User: A tyrosine on a helix of the target, a GGDEF domain-containing protein from Chromobacteriaceae, meets both chains of the starting antibody Fv.

Target: MRSSDSRRQRESQLFHLANHDRLTGLANRNLFYDRLQHAITRLDRSGKRLGLLFLDLDRFKPVNDTYGHVVGDRVLQLIAARIRDVIRNEDTVARIGGDEFVILMEDIESNREADKVAARLKQAIQMPYQVDQHRVLVGVSIGIAYYPEDGLLIDELLAVADRKMYGNKQSPSRHSEIVD

Starting Fv: VH: QVQLVQSGAEVKKPGASVKVSCKASGYIFEDYIMSWVRQAPGQGIEWMGWIKPARNVANYAQKVQGRVTMTTDRSTSTAYMDLRSLRSDDTAVYYCARHPSNYYYPNDSNIIKVVWGQGTTVTVSS VL: DVVMTQSPLSLPVTLGQPASISCRSSQSLQTVFGLTGFNWFQQRPGQSPRRLIYKASNRESGVPDRFSGSGSGTDFTLKISRVEAEDVGFYYCMQLLFAPVTFGGGTKVEIK

The two are predicted to dock like this:
């Protein structure tokens, strides 16, 4: 077994740990921001569009409080898997907080494409989760920012998506539920 | 090194127009937003708008919407701000500034600084 | 528009003593990526503004360590631990998170 091969494996593992969420395997906030920066620079030259989706799980803390963190962590892993099933391979999904996810859709032809994905994500994420003997329901609030319409700066786009998500979270019909 | 060099001072009458230039060097001009701000005598800084050279698209502050046009010439790496229908309250020092689109730095070796031009004094008087 | 309110507007200081400038925004500037759109600028007499602090607390390269920034949400502070003669000038907070970009009204720092 050669030392250079072991070094490459360790370096690859360190890169993965530095750029991915350990629980879900999704990109972390650092990798997401880097990819967003590269996407904007490339899209500026091609004139194409992107969509930026912010997701916040509605009242996820009660799931942890009722079933413990092992069940909550498993639900987060299942949420990540459902998100990956809805989005394209070229799209980026990241977990940036305990119950917060962001999605970058590059090279979209129209803003309606991002709207359709958001609707599919909401439907998929809100389907029941079966973890051991527990049936868990989780709500989600989604905000969408459209490039270039919602701003020319990355921080503008992030703020628009965050505020739209927050506005949708205030709706009474979007609360998470705990079900046996 | 990154530099922004602006055109010289201008004296104008009300109703005229002014076009301020900002020549950039030391970076890939098309990769960064150029913004324009102004500072009236004895007052704070007011944002006027910005332009993304790669898309040739600009956003303007509402106060100057309809009177300002921001453009770029990629072949000379120069940004322009054209303010029309000048009024006495347009008297100010006008600055261009290169803003990074990315304020998050995964490591310190990639820190991108905001760079300002030296300023262009525009005086509007009868 | 996001209103940025600075205090004090004028800050006479004694050399070697600490100074503190406050800035309040009319809306929260907190994002899931932090305070990425909040900045402090210094404008020395006869010079262009220069950035001192980005992301509310990160010191720009080449800025002396006597300058520090802190804050969250709507309330932000710039501190100078020991004022030097070269610190005379105007200080501005700025947000670029929400269009339009807005600046505070400025704080004039001068030596007593």
């Amino acid at each position: 077994m050669r030392s250079s091969d072991s070094r490459r494996q360790r370096e690859s593992q360190l890169f993965h740990l530095a750029n991915h969420d350990r629980l879900t395997g999704l990109a972390n906030r650092n990798l997401f921001y880097d990819r967003l920066q590269h996407a904007i620079t490339r899209l500026d030259r091609s004139g194409k569009r992107l969509g930026l989706l912010f997701l916040d799980l509605d009242r996820f803390k009660p799931v942890n409080d009722t079933y413990g963190h092992v069940v909550g962590d498993r639900v987060l892993q299942l949420i990540a898997a459902r998100i990956r099933d809805v989005i394209r391979n070229e799209d980026t999904v990241a977990r940036i907080g305990g119950d917060e996810f962001v999605i970058l859709m590059e090279d979209i032809e129209s803003n309606r494409e991002a709207d359709k994905v958001a609707a599919r994500l909401k439907q998929a994420i809100q389907m029941p989760y079966q973890v051991d003997q527990h049936r868990v329901l989780v709500g989600v609030s989604i905000g969408i920012a459209y490039y270039p319409e919602d701003g020319l700066l990355i921080d503008e786009l992030l703020a628009v998506a965050d505020r739209k998500m927050y506005g949708n979270k205030q709706s009474p019909s979007r609360h998470s539920e705990i079900v046996d | 090194q990154v530099q922004l060099v602006q055109s010289g001072a201008e004296v104008k009458k009300p109703g005229a127009s002014v076009k301020v230039s900002c020549k950039a060097s030391g970076y890939i001009f098309e990769d960064y937003i150029m913004s324009w701000v102004r500072q009236a005598p004895g007052q704070g800084i007011e944002w006027m708008g910005w332009i993304k050279p790669a898309r040739n698209v600009a956003n303007y502050a509402q106060k100057v919407q309809g009177r300002v046009t921001m453009t770029t010439d990629r072949s000379t790496s120069t940004a322009y701000m054209d303010l029309r229908s000048l009024r006495s309250d347009d008297t100010a020092v006008y600055y261009c500034a290169r803003h990074p689109s990315n304020y998050y730095y995964p490591n310190d070796s990639n820190i991108i600084k905001v760079v300002w031009g030296q300023g262009t004094t525009v005086t509007v008087s009868s | 528009d996001v209103v940025m309110t600075q205090s004090p507007l004028s800050l006479p200081v004694t050399l070697g003593q600490p100074a503190s400038i406050s800035c309040r925004s009319s809306q929260s500037l907190q994002t899931v990526f932090g305070l990425t759109g909040f900045n402090w600028f210094q404008q020395r007499p006869g010079q262009s503004p220069r950035r001192l602090i980005y992301k509310a607390s990160n010191r720009e390269s080449g800025v002396p360590d006597r300058f520090s920034g802190s804050g969250s949400g709507t309330d932000f502070t710039l501190k100078i631990s020991r004022v030097e003669a070269e610190d005379v000038g105007f200080y501005y907070c700025m947000q670029l998170l929400f269009a339009p970009v807005t600046f505070g009204g400025g704080t004039k720092v001068e030596i007593k």

How should I read this site?

Advisor: That tyrosine is Tyr33, and the site spans several helices and a loop carrying Leu152 and Leu153. Antibody residues take H: for heavy and L: for light, numbered sequentially along each chain; unprefixed residues are the target's. All structures here are predictions, and every outcome is computed from them rather than measured.

User: The first round swaps H:Ser101 to Ile and H:Asn102 to Gly in CDR-H3. What happens?

Advisor: The pair ranks higher and becomes the incumbent, the design to beat. Serine only grazes Leu153, whereas isoleucine lies against Gln37, Ile40 and Ile154 and forms a backbone hydrogen bond with Ile154. Glycine, like asparagine, makes little contact but may let the loop settle closer. Neither swap can be credited alone.

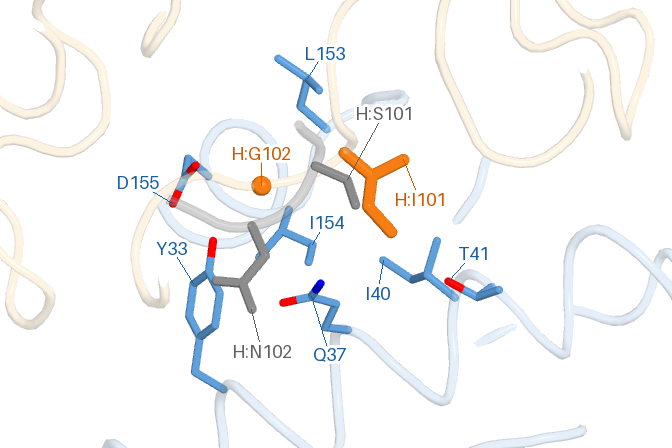
H:Ser101 to Ile and H:Asn102 to Gly near Gln37, Ile40 and Ile154, with old side chains gray, new ones orange and target residues blue. In every panel, a dashed line is a polar contact in that particular model; only those that persist from model to model count as bonds in the text.

User: What about H:Ile33 to Leu in CDR-H1?

Advisor: It scores about level, so the incumbent stays. Both greasy side chains rest on Leu153, apparently equally well.

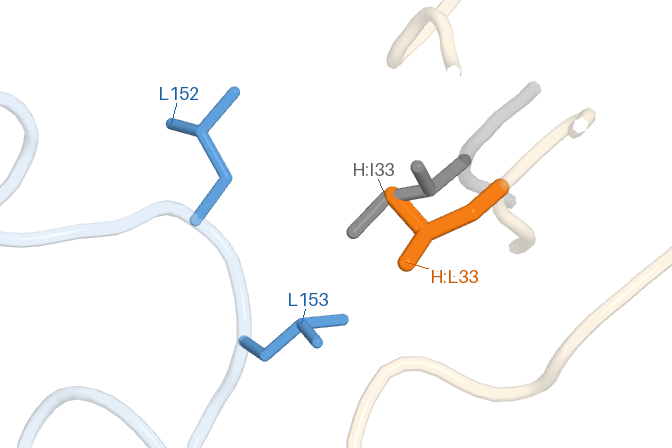
H:Ile33 to Leu beside Leu152 and Leu153.

User: And H:Asp31 to Ile, in the same loop?

Advisor: That ranks lower. Aspartate's salt bridge to Arg45 gives way to a contact with Thr41. H:Glu30 takes over the bridge, but seemingly does not make up the loss in this pose.

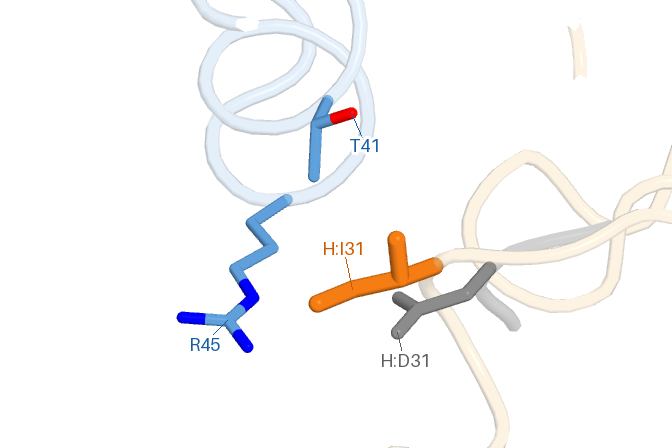
H:Asp31 to Ile near Thr41 and Arg45.

User: How does H:His99 to Val fare, at the base of CDR-H3?

Advisor: It is computed to be favorable and is kept. Histidine has no steady contact and valine merely brushes Leu153, so the effect is probably indirect. The loop's contacts rearrange, with H:Tyr103 gaining a backbone hydrogen bond to Gln37 and H:Tyr104 reaching Asp34.

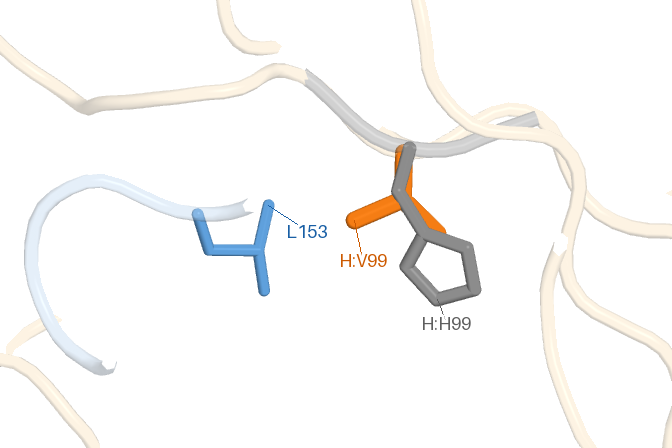
H:His99 to Val beside Leu153.

User: Suppose H:Asp31 to Gly comes with H:Lys52 to Asn in CDR-H2?

Advisor: The pair scores below the incumbent. Aspartate's salt bridge to Arg45 and lysine's to Asp44 both disappear, and the pose shifts. Asparagine keeps the hydrogen bond to Tyr147 and adds one to the Ile40 backbone, apparently too little compensation here.

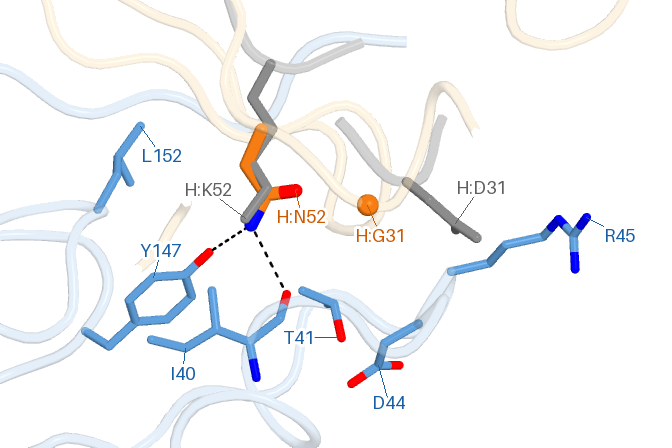
H:Lys52 to Asn and H:Asp31 to Gly near Asp44, Arg45 and Tyr147.

User: What does H:Arg55 to Asn do in CDR-H2?

Advisor: It is predicted to bind worse. Arginine pairs with Asp44 and hydrogen-bonds to the backbone of Leu43, Gly47 and Lys48. Short, neutral asparagine only leans on Asp44, suggesting that reach and charge matter.

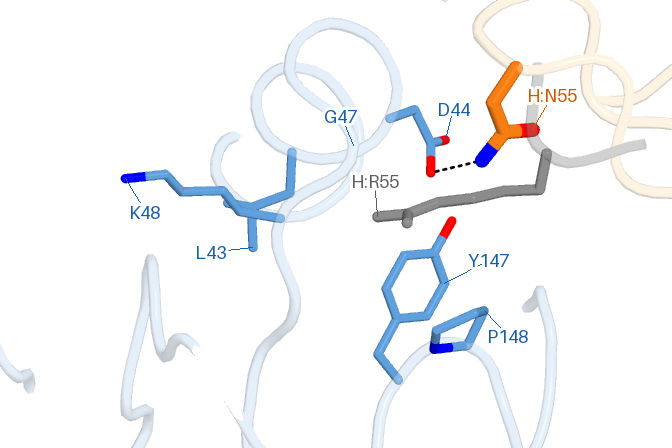
H:Arg55 to Asn near Leu43, Asp44, Gly47 and Lys48.

User: And H:Gly102 to Phe?

Advisor: It ranks far lower. The ring contacts Gln37 and Ile154, but neighboring H:Ile101 loses Gln37, Ile40 and its backbone bond to Ile154. The added bulk probably pries the loop from its seat.

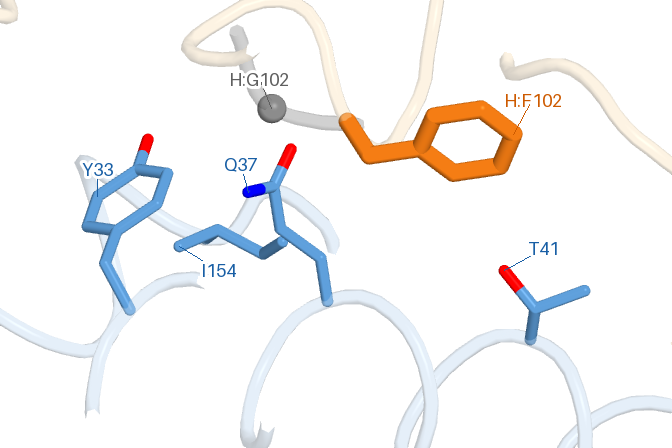
H:Gly102 to Phe near Tyr33, Gln37 and Ile154.

User: How about L:Val32 to Asp in CDR-L1?

Advisor: That is computed to be strongly unfavorable. Valine nestles against Phe54 and Ile96. Aspartate keeps the backbone bond to Arg29 but gives up those hydrophobic contacts and sits near Glu100 and Asp162, which likely repel it.

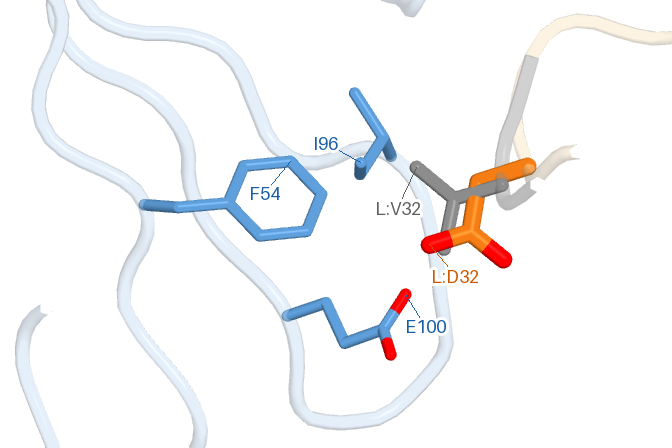
L:Val32 to Asp near Phe54, Ile96 and Glu100.

User: What comes of combining H:Ile33 to Leu, H:Lys52 to Asn and, in CDR-L3, L:Ala99 to Thr?

Advisor: The trio ranks higher and becomes the incumbent. Where alanine has no steady contact, threonine hydrogen-bonds to Glu156 through side chain and backbone. Leucine keeps Leu152, and asparagine again trades the Asp44 salt bridge for a bond to the Ile40 backbone. The pose shifts, and H:Asp31 parts from Arg45. Threonine is a plausible contributor, but no variant isolates it.

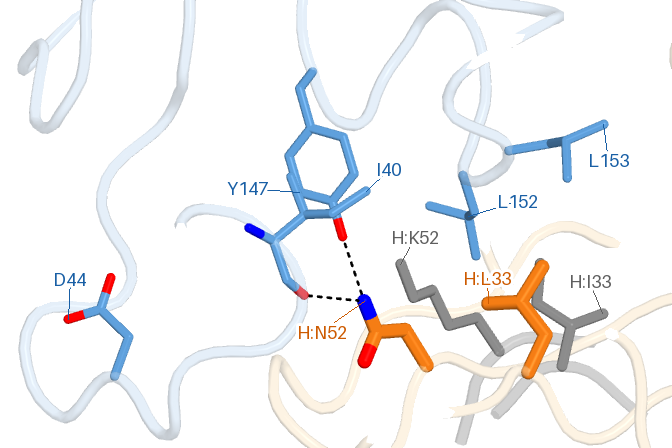
H:Lys52 to Asn and H:Ile33 to Leu near Ile40, Asp44, Tyr147 and Leu152.

User: Now H:Ala54 to Asn, L:Asn58 to Ile and L:Phe98 to Leu?

Advisor: Together they score below the incumbent. Position H:54 exchanges contact with Thr41 for a bond to the Leu43 backbone, while H:Asn52 loses its bond to Ile40. Leucine only skims Ala159 and Arg163, which the phenylalanine ring covers. Position L:58 makes no steady contact either way, so the other swaps are likelier causes.

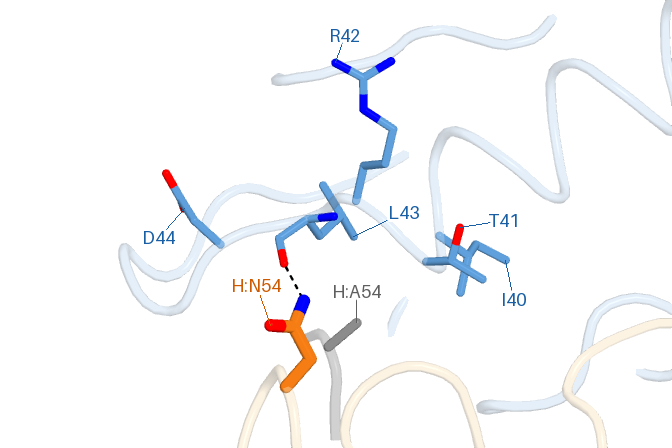
H:Ala54 to Asn near Ile40, Thr41 and Leu43.

User: What if H:Arg55 to Asn is paired with H:Tyr103 to Ser?

Advisor: The result ranks lower. Asparagine bonds to Tyr147 but forfeits arginine's Asp44 salt bridge and its bonds to the Ala39 and Lys48 backbone. Serine still hydrogen-bonds to Tyr33 and Asp155, without a ring to lay against Asp155. The arginine loss may suffice, as it does alone in the earlier pose.

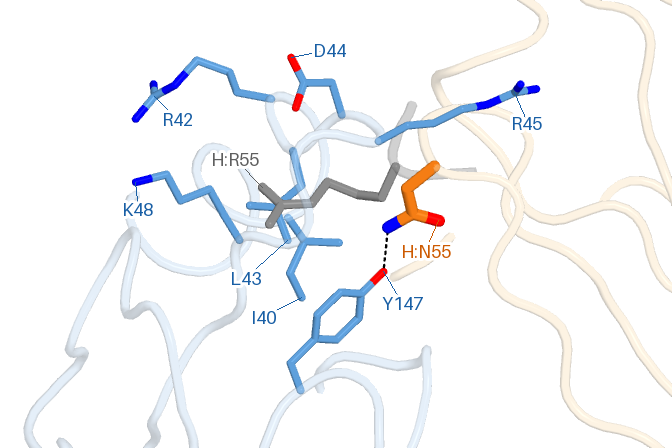
H:Arg55 to Asn near Ile40, Asp44, Lys48 and Tyr147.

User: And H:Tyr103 to Arg with H:Tyr104 to Phe?

Advisor: They are predicted to bind far worse, and the antibody cannot be placed reliably. In the incumbent, H:Tyr103 lies on Asp155, while H:Tyr104 covers Arg29 and Tyr33 and hydrogen-bonds to Asn30. Losing a ring or a hydroxyl could matter, but no dependable new contacts tell us which.

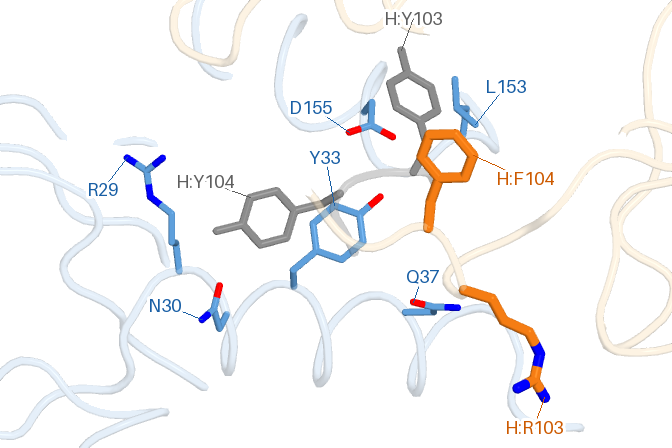
H:Tyr103 to Arg and H:Tyr104 to Phe, laid onto the earlier design's pose, near Asn30, Tyr33 and Asp155.

User: How does H:Trp50 to Val do in CDR-H2?

Advisor: It is computed to be unfavorable. Tryptophan spans Leu152 and Leu153, while valine scarcely reaches Leu152. H:Leu33 picks up Leu153, but this patch seems to need the broad ring.

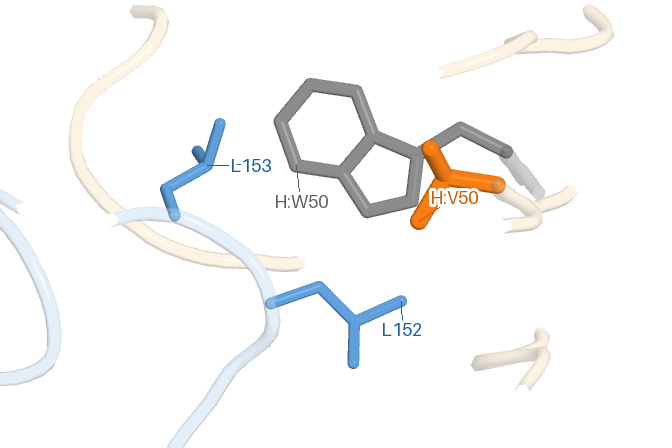
H:Trp50 to Val beside Leu152 and Leu153.

User: What about H:Ile101 to Lys with H:Tyr103 to Lys?

Advisor: That scores far below the incumbent. H:Lys101 gains a salt bridge to Asp44 and keeps the backbone bond to Ile154, but abandons Gln37, Ile40 and Thr41. H:Lys103 leaves Asp155 for Tyr33 and Gln37, and the pose shifts. The new ion pair apparently cannot replace the close fit of the original side chains.

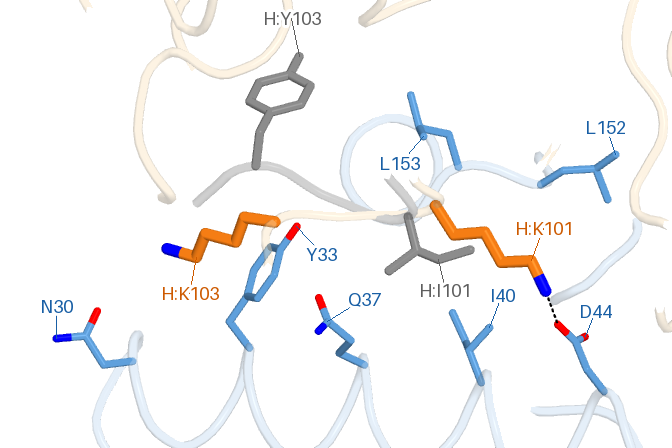
H:Ile101 to Lys and H:Tyr103 to Lys near Tyr33, Gln37, Ile40 and Asp44.

User: And H:Asn59 to Ser with L:Phe33 to Asp?

Advisor: The pair ranks far lower, with no trustworthy pose. In the incumbent, asparagine touches Leu152 and phenylalanine tucks among Arg29, Tyr33, Ile96 and Leu158. Charge in that largely hydrophobic pocket is the likelier problem, though the swaps are not separated.

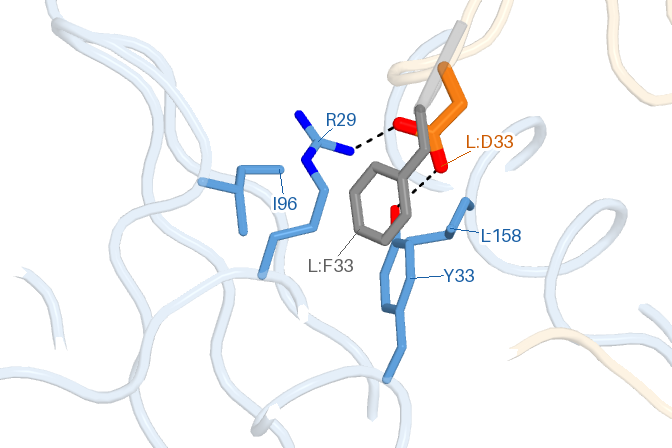
L:Phe33 to Asp near Arg29, Tyr33, Ile96 and Leu158.

User: How do H:Arg55 to Lys and H:Gly102 to Ala fare?

Advisor: They are predicted to bind much worse. Lysine stays near the like-charged Arg42 and keeps the Ala39 bond, but loses Asp44, Lys48 and Tyr147. Alanine presses on Tyr33 and Ile154, while H:Ile101 loses Gln37, perhaps through crowding. Either swap could be responsible.

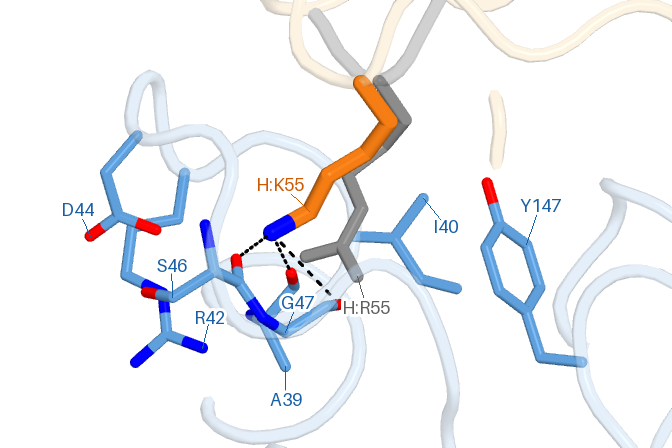
H:Arg55 to Lys near Ala39, Arg42, Asp44 and Tyr147.

User: What about H:Asp31 to Gly, H:Val57 to Ala and H:Tyr105 to Gly?

Advisor: They rank about the same, so the incumbent stays. In this pose H:Asp31 only brushes Thr41, as glycine does. Alanine keeps Pro148 but loses Tyr147 and Leu152, and H:Gly105 lacks tyrosine's hydrogen bond to Gln37. Those contacts may be dispensable, or offset by a new backbone bond between H:Ala54 and Asp44.

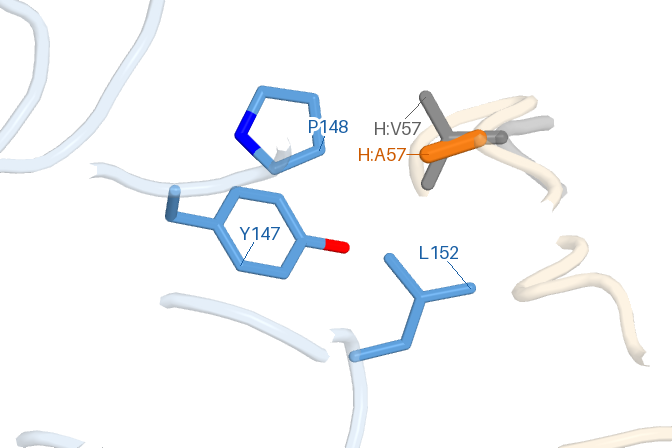
H:Val57 to Ala near Tyr147, Pro148 and Leu152.

User: Which design is best overall?

Advisor: The incumbent from round nine, which ranks far above the start and has a confidently predicted interface. It carries H:Ile33 to Leu, H:Lys52 to Asn, H:His99 to Val, H:Ser101 to Ile, H:Asn102 to Gly and L:Ala99 to Thr.

Final Fv: VH: QVQLVQSGAEVKKPGASVKVSCKASGYIFEDYLMSWVRQAPGQGIEWMGWINPARNVANYAQKVQGRVTMTTDRSTSTAYMDLRSLRSDDTAVYYCARVPIGYYYPNDSNIIKVVWGQGTTVTVSS VL: DVVMTQSPLSLPVTLGQPASISCRSSQSLQTVFGLTGFNWFQQRPGQSPRRLIYKASNRESGVPDRFSGSGSGTDFTLKISRVEAEDVGFYYCMQLLFTPVTFGGGTKVEIK

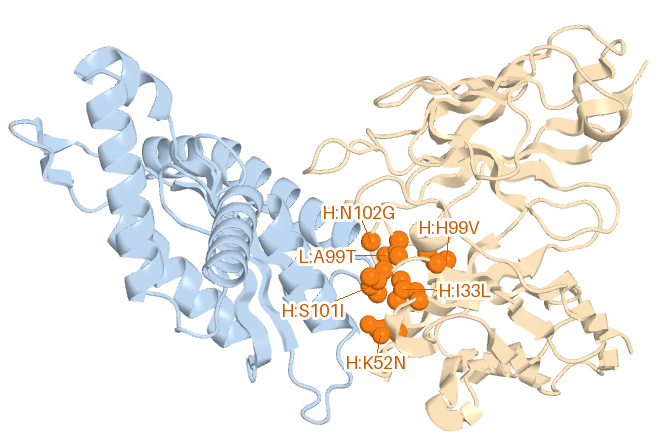
The final complex, target pale blue and binder pale orange, with side chains that differ from the start as orange spheres.

User: So what does this target want from a binder?

Advisor: The predictions favor hydrophobic side chains on its greasy patches: H:Trp50 over Leu152 and Leu153, H:Ile101 against Ile40, L:Val32 by Phe54 and L:Phe33 among Tyr33, Ile96 and Leu158. They favor a long arginine at H:55, reaching Asp44 and nearby backbone, and glycine at H:102, where room seems scarce. With less certainty, since these change only alongside other swaps, they favor tyrosines at H:103 and H:104, a ring at L:98 and threonine at L:99 bonding to Glu156.

They disfavor acidic residues at L:32 and probably L:33, bulk at H:102, shorter side chains at H:50 or H:55, and giving up the snug CDR-H3 contacts in exchange for positive charge.